Designing a nanobody against an XRE family transcriptional regulator

The target is an XRE family transcriptional regulator from Chitinophagaceae.

Target sequence: MNKEKRQKLIKQMIDKGDITLFKEIFDFYDITPVILHLKTNHATLTSHINNPSRLRMGKIISIADYFGVDDFKMITIVYNQIQAERKSKRRK

Starting nanobody, numbered sequentially along the chain: EVKLVESGGGLVQPGGSLRLSCAASGSISSLFAVGWYRQTPGKQRDLVADIYKKGRTIYGDSVKGRFTISRDNTKNTVYLQMNSLKPEDTAVYYCYGLDEDLDPYWGQGTQVTVSS

Structure prediction before any mutation:
Amino acid sequence: MNKEKRQKLIKQMIDKGDITLFKEIFDFYDITPVILHLKTNHATLTSHINNPSRLRMGKIISIADYFGVDDFKMITIVYNQIQAERKSKRRK
Amino acid sequence: EVKLVESGGGLVQPGGSLRLSCAASGSISSLFAVGWYRQTPGKQRDLVADIYKKGRTIYGDSVKGRFTISRDNTKNTVYLQMNSLKPEDTAVYYCYGLDEDLDPYWGQGTQVTVSS
């Protein structure tokens, strides 16, 4: 696996608008290298992927650095997912 | 090494449908992505549709809602269902795959012509 090529692909997809929700990153990228980068565990990161409102700003920025994505863009895709989850809860 | 062979191209009237197939000599479940690009003479290849290993699909803007990509891992085959065809869809359609290192593999192409 070429980690650098995979990270660049994720950056390109975010910049191009192919990825607009935080969880969508993990449709294309393995969770394990991100776990190692954040010095966390599988259960914690999986929980944040499913409910990103619990992500602290520092972790969002660390993930942005990992993929080489602008901090504001990463914050935006996290926010987009939080908003999508709020809309889903209202309809229920 | 993965070999990709397209089939299903041909001549069709506007508004018609075609289904393209791409048979792989190796396991498509081991590929990072498989999909379709198309090319008209004198232009670069354009993305039509990709399907990724985890099942996510991406479509080119001009084909969204009209084309559907799918795969059958047991048959090592990728399909492109093309509906509501337009003359602008006329092109050579290439099956395309990426391995885990994102190195590309291309088929030979199949001609699709949409004309009245």

Every structure and binding outcome here is computed, and nothing has been measured.

Round 1 changes the nanobody's phenylalanine 32 to isoleucine and isoleucine 58 to leucine. Phe32, in CDR1, rests on the target's Arg6 and Leu9, and Ile58, in CDR2, on its Asp18 and Phe28. Predicted affinity decreases sharply, so the starting sequence remains the working design. No reliable pose emerges, leaving the cause unclear.

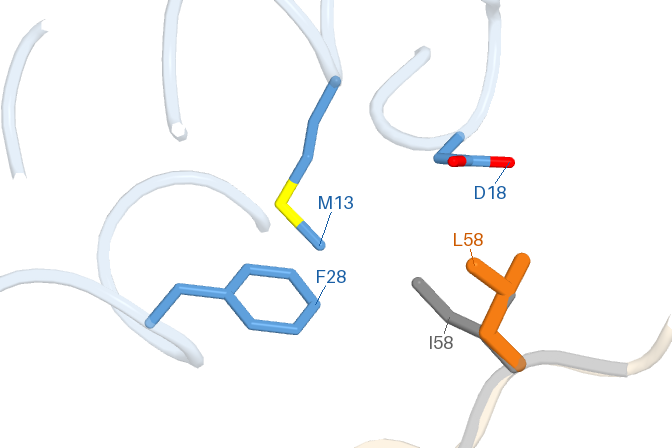
Isoleucine 58 to leucine, overlaid on the earlier pose near Met13, Asp18 and Phe28, with the old side chain gray, the new one orange and target residues blue. The close-ups each come from a single predicted structure, whose polar contacts are dashed; the text follows the consensus of the predictions, so the two can differ.

Round 2 takes arginine 56 to leucine and isoleucine 58 to asparagine. Beside Ile58 in CDR2, Arg56 forms salt bridges with the target's Glu24 and Asp27, hydrogen-bonds to its Asp18 backbone and touches Phe28. Computed binding goes far down, and both changes are dropped. The pose is uncertain, though polar asparagine may suit Phe28 poorly.

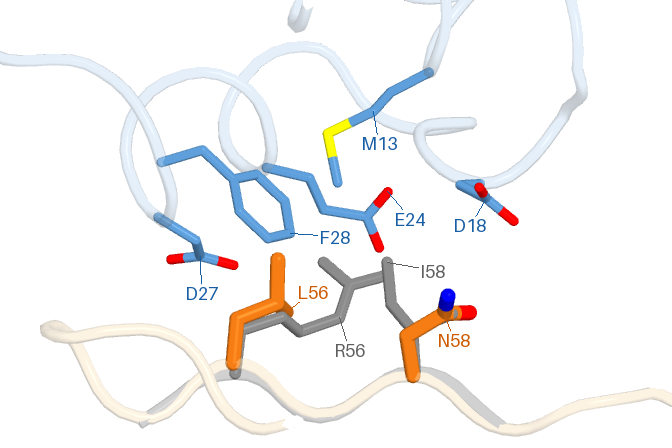
Arginine 56 to leucine and isoleucine 58 to asparagine, overlaid on the earlier pose near Asp18, Glu24, Asp27 and Phe28.

Round 3 turns CDR3's aspartates 101 and 103 to asparagine. Both engage the target's Lys5, Asp101 through its backbone and Asp103 through a salt bridge. The pair is predicted to destabilize the complex and is discarded. There is no dependable pose, but losing negative charge beside a lysine is a plausible cost.

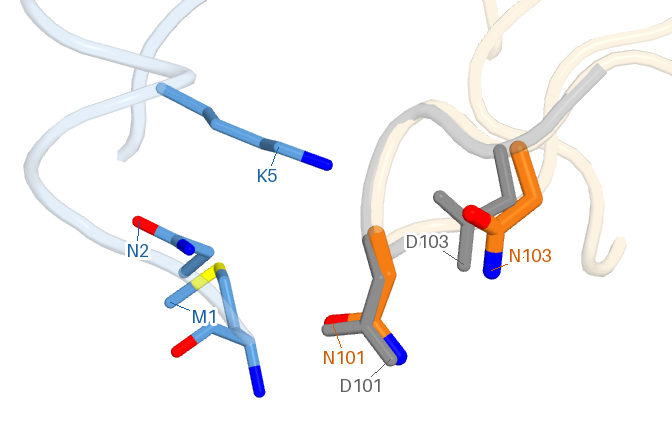
Aspartates 101 and 103 to asparagine, with the target's Asn2 and Lys5.

Round 4 changes lysine 54 to arginine and isoleucine 58 to threonine. Lys54, also in CDR2, pairs with the target's Asp30, touches Asp27 and hydrogen-bonds to the Phe26 backbone, while Ile58 covers Asp18 and Phe28. Predicted affinity decreases, and neither stays. The model cannot place this variant confidently, but threonine would offer Phe28 less nonpolar surface.

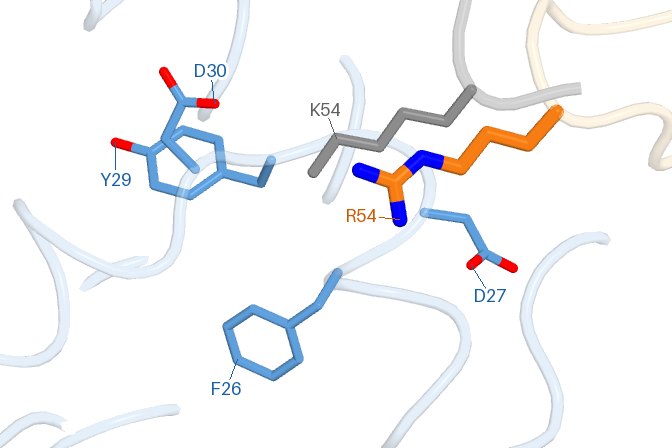
Lysine 54 to arginine, with the target's Phe26, Asp27 and Asp30.

Round 5 changes phenylalanine 32 to tyrosine and glutamate 100 to aspartate. Phe32 lies against the target's Arg6 and Leu9, and Glu100, in CDR3, forms a salt bridge with Arg6. Computed binding goes up, and this becomes the working design. Tyr32 keeps the packing and adds a hydrogen bond to the target's Phe28 backbone. The shorter Asp100 keeps the salt bridge and gains a backbone hydrogen bond to Arg6. Either new bond could explain the gain.

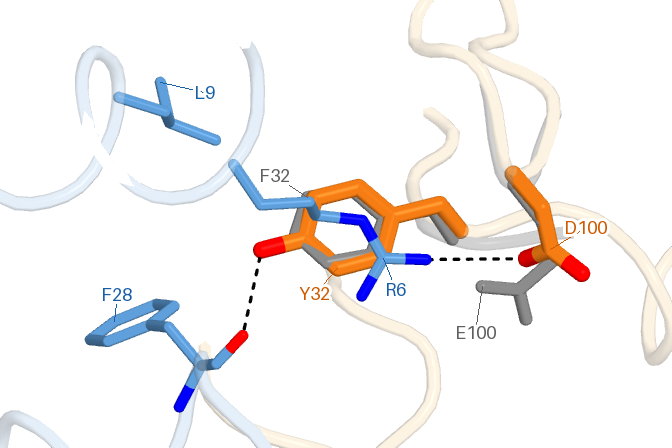
Phenylalanine 32 to tyrosine and glutamate 100 to aspartate, with the target's Arg6, Leu9 and Phe28.

Round 6 takes tyrosine 52 to phenylalanine and aspartate 100 to tryptophan. Tyr52, in CDR2, sits on the target's Met13 and Phe28, and Asp100 holds Arg6. These changes are predicted to destabilize the complex badly and are rejected. Without a trustworthy pose, I can only suspect that tryptophan is too bulky beside Arg6.

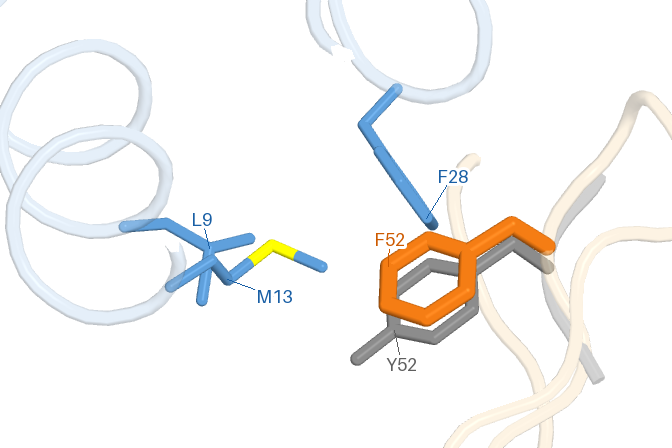
Tyrosine 52 to phenylalanine, with the target's Leu9, Met13 and Phe28.

Round 7 changes lysine 54 to phenylalanine, arginine 56 to glycine and leucine 102 to isoleucine. Lys54 and Arg56 form salt bridges with the target's Asp30, Glu24 and Asp27, while Leu102, in CDR3, touches its Lys5, Arg6 and Leu9. Predicted affinity increases greatly, and all three enter the working design.

Phe54 now lies along the target's Asp27, Phe28, Tyr29 and Asp30, and Gly56 makes a backbone-to-backbone hydrogen bond with Asp27. Ile102 keeps Lys5 and Arg6, Tyr52 reaches Leu9, and Ile58 reaches Met13. Asp100 loses its salt bridge and Asp101 its bond to Lys5. A closer fit probably outweighs the lost charge pairs, which are often worth little when exposed to water, but no single change can take the credit.

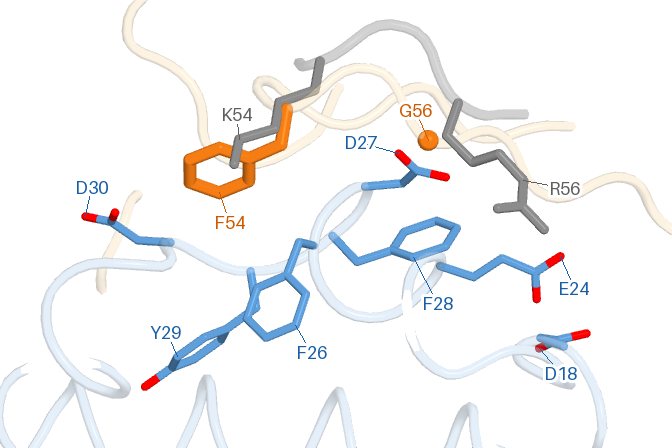
Lysine 54 to phenylalanine and arginine 56 to glycine, with the target's Glu24 and Phe26 through Asp30.

Round 8 changes tyrosine 32 to alanine and phenylalanine 54 to leucine. Tyr32 links the target's Arg6, Leu9 and Phe28, and Phe54 covers Asp27 through Asp30. Computed binding drops steeply, so the working design stands. Leu54 reaches the same residues and Asp101 gains a bond to the target's Asn2 backbone, but Ala32 only grazes Arg6, making the missing tyrosine the likelier cause.

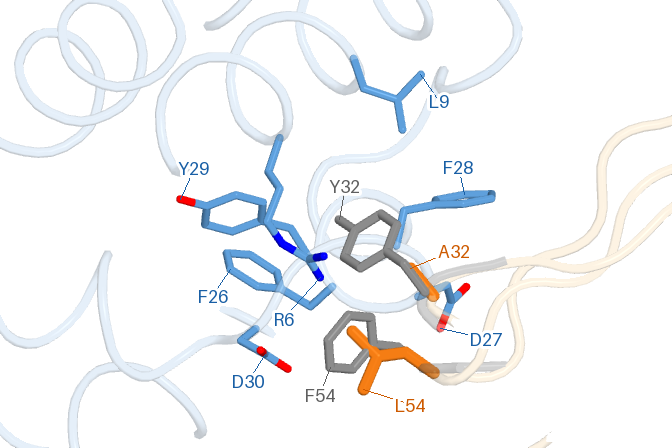
Tyrosine 32 to alanine and phenylalanine 54 to leucine, with the target's Arg6, Leu9 and Phe26 through Asp30.

Round 9 takes tyrosine 32 to tryptophan and aspartate 100 to asparagine. Both touch the target's Arg6, and Tyr32 also meets Leu9 and Phe28. A large decrease in predicted affinity rules the pair out. Asn100 preserves the backbone bond to Arg6, whereas Trp32 rests on Arg6 and Tyr29, giving up Leu9 and the Phe28 bond. A bigger ring apparently cannot do tyrosine's job, though the lost charge may also matter.

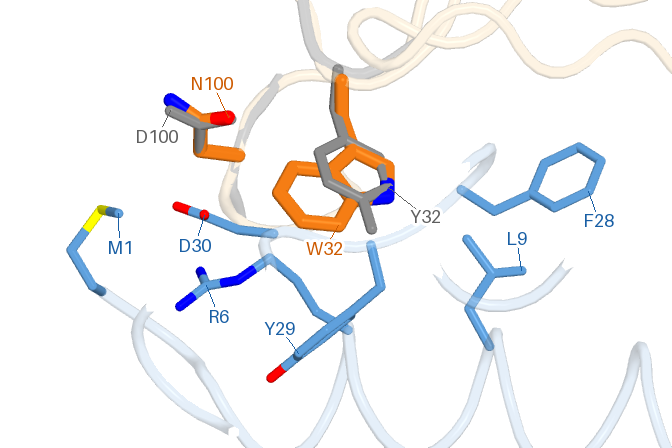
Tyrosine 32 to tryptophan and aspartate 100 to asparagine, with the target's Arg6, Leu9, Phe28 and Tyr29.

Round 10 changes phenylalanine 54 to lysine, isoleucine 58 to leucine and isoleucine 102 to leucine. Phe54 spans the target's Asp27 through Asp30, Ile58 touches Met13, Asp18 and Phe28, and Ile102 touches Lys5 and Arg6. Computed binding goes down, and none is kept. Leu58 holds the same partners and Leu102 regains Leu9, but Lys54 loses Tyr29 and Asp30, suggesting that this stretch prefers a broad ring to a flexible charge.

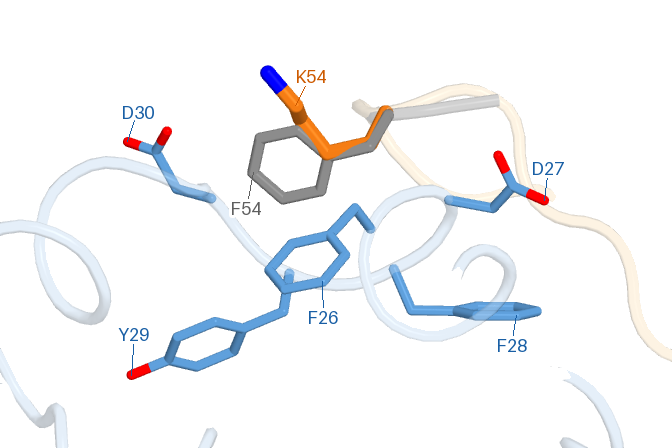
Phenylalanine 54 to lysine, with the target's Phe26 through Asp30.

Round 11 turns aspartate 100 to glutamine and aspartate 101 to tryptophan. Asp100 bonds to the target's Arg6 through its backbone, and Asp101 now touches and hydrogen-bonds to Asn2. The changes are predicted to destabilize the complex strongly and are set aside. Gln100 makes backbone bonds to Asn2 and Arg6, but Trp101 only brushes Asn2 and Lys5, and Leu9 passes from Tyr52 to Ile102. Removing negative charge near this basic helix may be costly.

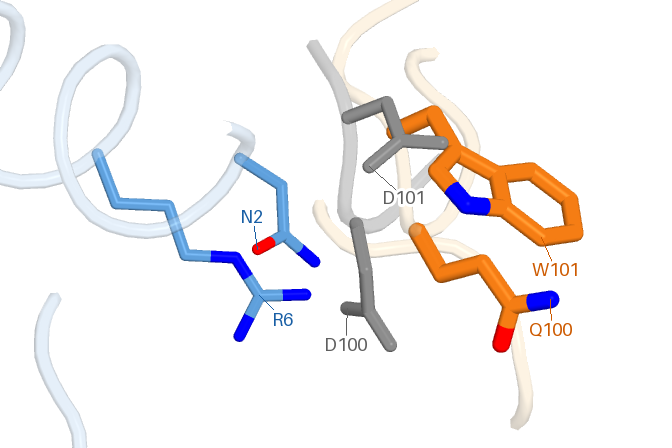
Aspartate 100 to glutamine and aspartate 101 to tryptophan, with the target's Asn2 and Arg6.

Round 12 changes tyrosine 32 to glutamine and threonine 57 to leucine. Tyr32 contacts the target's Arg6, Leu9 and Phe28, while Thr57, in CDR2, hardly reaches Phe28. Predicted affinity falls a long way, and the working design is unchanged. Leu57 is just as peripheral, and Gln32 retains only Arg6, which again points to the tyrosine.

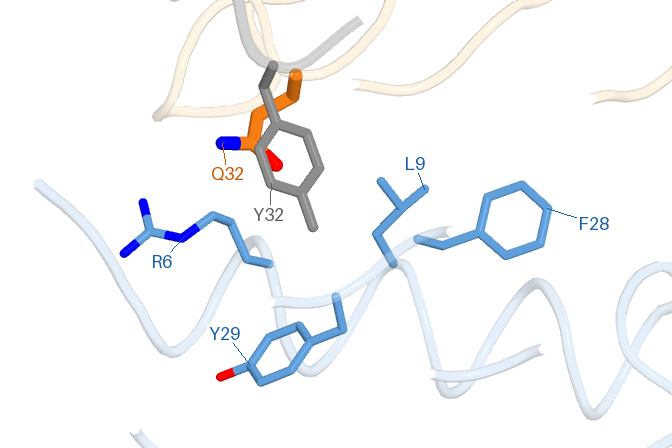
Tyrosine 32 to glutamine, with the target's Arg6, Leu9 and Phe28.

Round 13 takes aspartate 101 to threonine and isoleucine 102 to glutamate. Asp101 bonds to the target's Asn2, and Ile102 leans on Lys5 and Arg6. Computed binding goes down heavily, so neither is adopted. Thr101 and Glu102 scarcely touch Asn2 and Lys5, respectively, and Asp100 trades its backbone bond to Arg6 for a salt bridge. Position 102 probably needs to pack against the carbon stems of those basic residues more than match their charge.

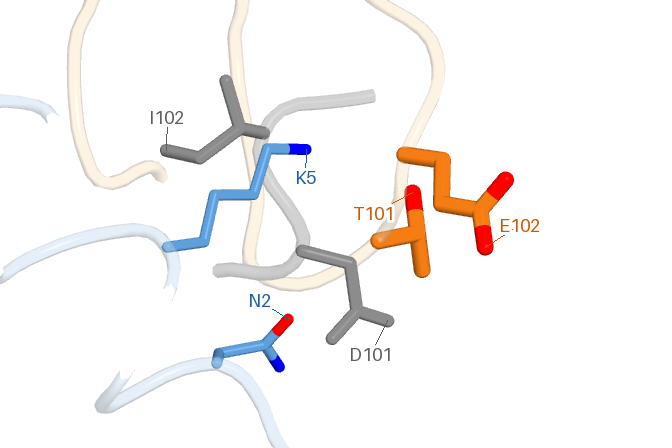
Aspartate 101 to threonine and isoleucine 102 to glutamate near Asn2 and Lys5, with the old binder overlaid on the new pose.

Round 14 changes glycine 56 and threonine 57 to isoleucine. Gly56 bonds to the target's Asp27 backbone, and Thr57 skims Phe28. The result is a large predicted destabilization, and both are discarded. The pose is unreliable, but a branched side chain at 56 could obstruct the close backbone approach.

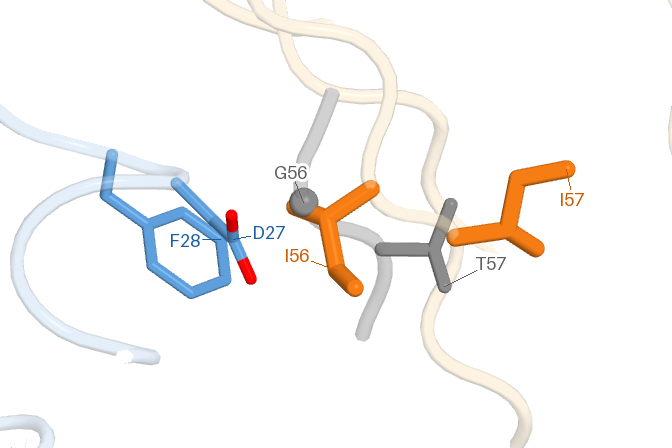
Glycine 56 and threonine 57 to isoleucine, with the target's Asp27 and Phe28.

Round 15 changes glycine 56 to asparagine and aspartate 100 to tryptophan. Their backbones bond to the target's Asp27 and Arg6, respectively. Predicted affinity decreases sharply, and the pair is dropped. No convincing pose forms, and added bulk at either site could be responsible.

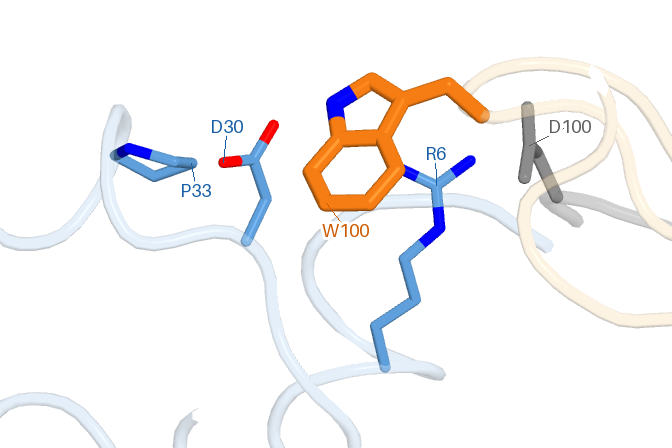
Aspartate 100 to tryptophan, with the target's Arg6, Asp30 and Pro33.

Round 16 takes tyrosine 32 to isoleucine and phenylalanine 54 to arginine. These rings cover the target's Arg6, Leu9 and Asp27 through Asp30. Computed binding goes far down, leaving the working design in place. The variant has no settled pose, though the loss fits the earlier rounds that removed either ring.

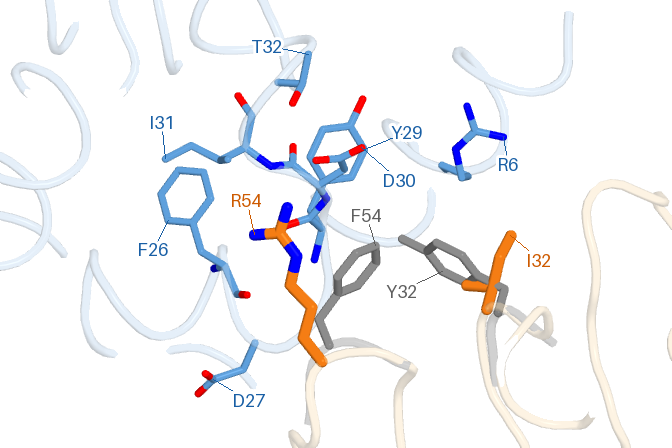
Tyrosine 32 to isoleucine and phenylalanine 54 to arginine, overlaid on the earlier pose near Arg6, Asp27, Tyr29 and Asp30.

Round 17 changes serine 30 to aspartate and isoleucine 58 to leucine. Ser30, in CDR1, has no consistent target contact, and Ile58 touches the target's Met13, Asp18 and Phe28. This pair is predicted to stabilize the complex and is kept. The nanobody's Asp30 finds no steady partner either, Leu58 holds only Asp18 and Phe28, and Tyr52 lets go of Leu9, so the contacts do not explain the gain.

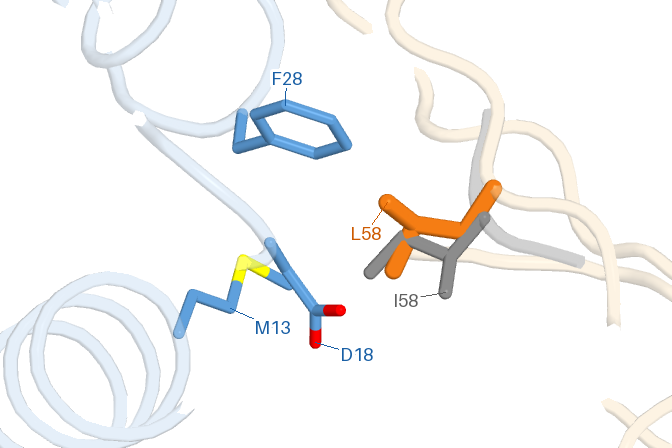
Isoleucine 58 to leucine, with the target's Met13, Asp18 and Phe28.

That design is the best overall, with a confidently modelled interface and far higher predicted affinity than the start: EVKLVESGGGLVQPGGSLRLSCAASGSISDLYAVGWYRQTPGKQRDLVADIYKFGGTLYGDSVKGRFTISRDNTKNTVYLQMNSLKPEDTAVYYCYGLDDDIDPYWGQGTQVTVSS

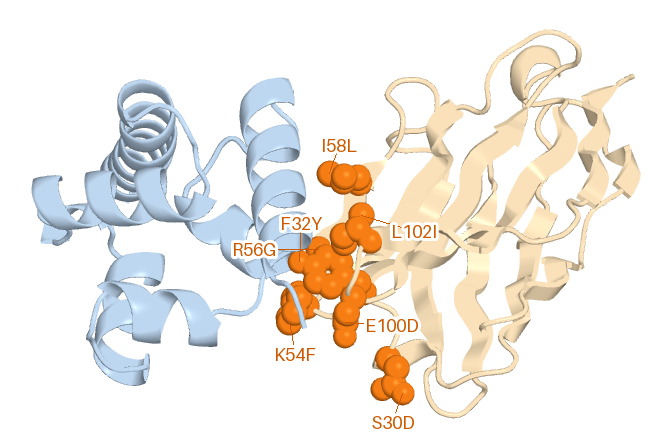
The final complex, with the target pale blue, the nanobody pale orange and side chains that differ from the start as orange spheres.

The predictions favor close packing and backbone hydrogen bonds around the target's Phe28 and its Lys5, Arg6 and Leu9 helix. On the nanobody, that means tyrosine at 32 to span Arg6, Leu9 and the Phe28 backbone, Tyr52 over Met13 and Phe28, and phenylalanine at 54 along Asp27 through Asp30. They also favor glycine at 56 against the Asp27 backbone, leucine or isoleucine at 58 beside Phe28, aspartate at 100 by Arg6, and a branched hydrophobic residue at 102 against Lys5 and Arg6.

Changes always came in groups, so each preference is an inference. With that caveat, the predictions argue against replacing Tyr32, adding bulk at Gly56 or Asp100, removing CDR3's acidic residues, or putting a charge at 54 or 102 just because the target offers the opposite one.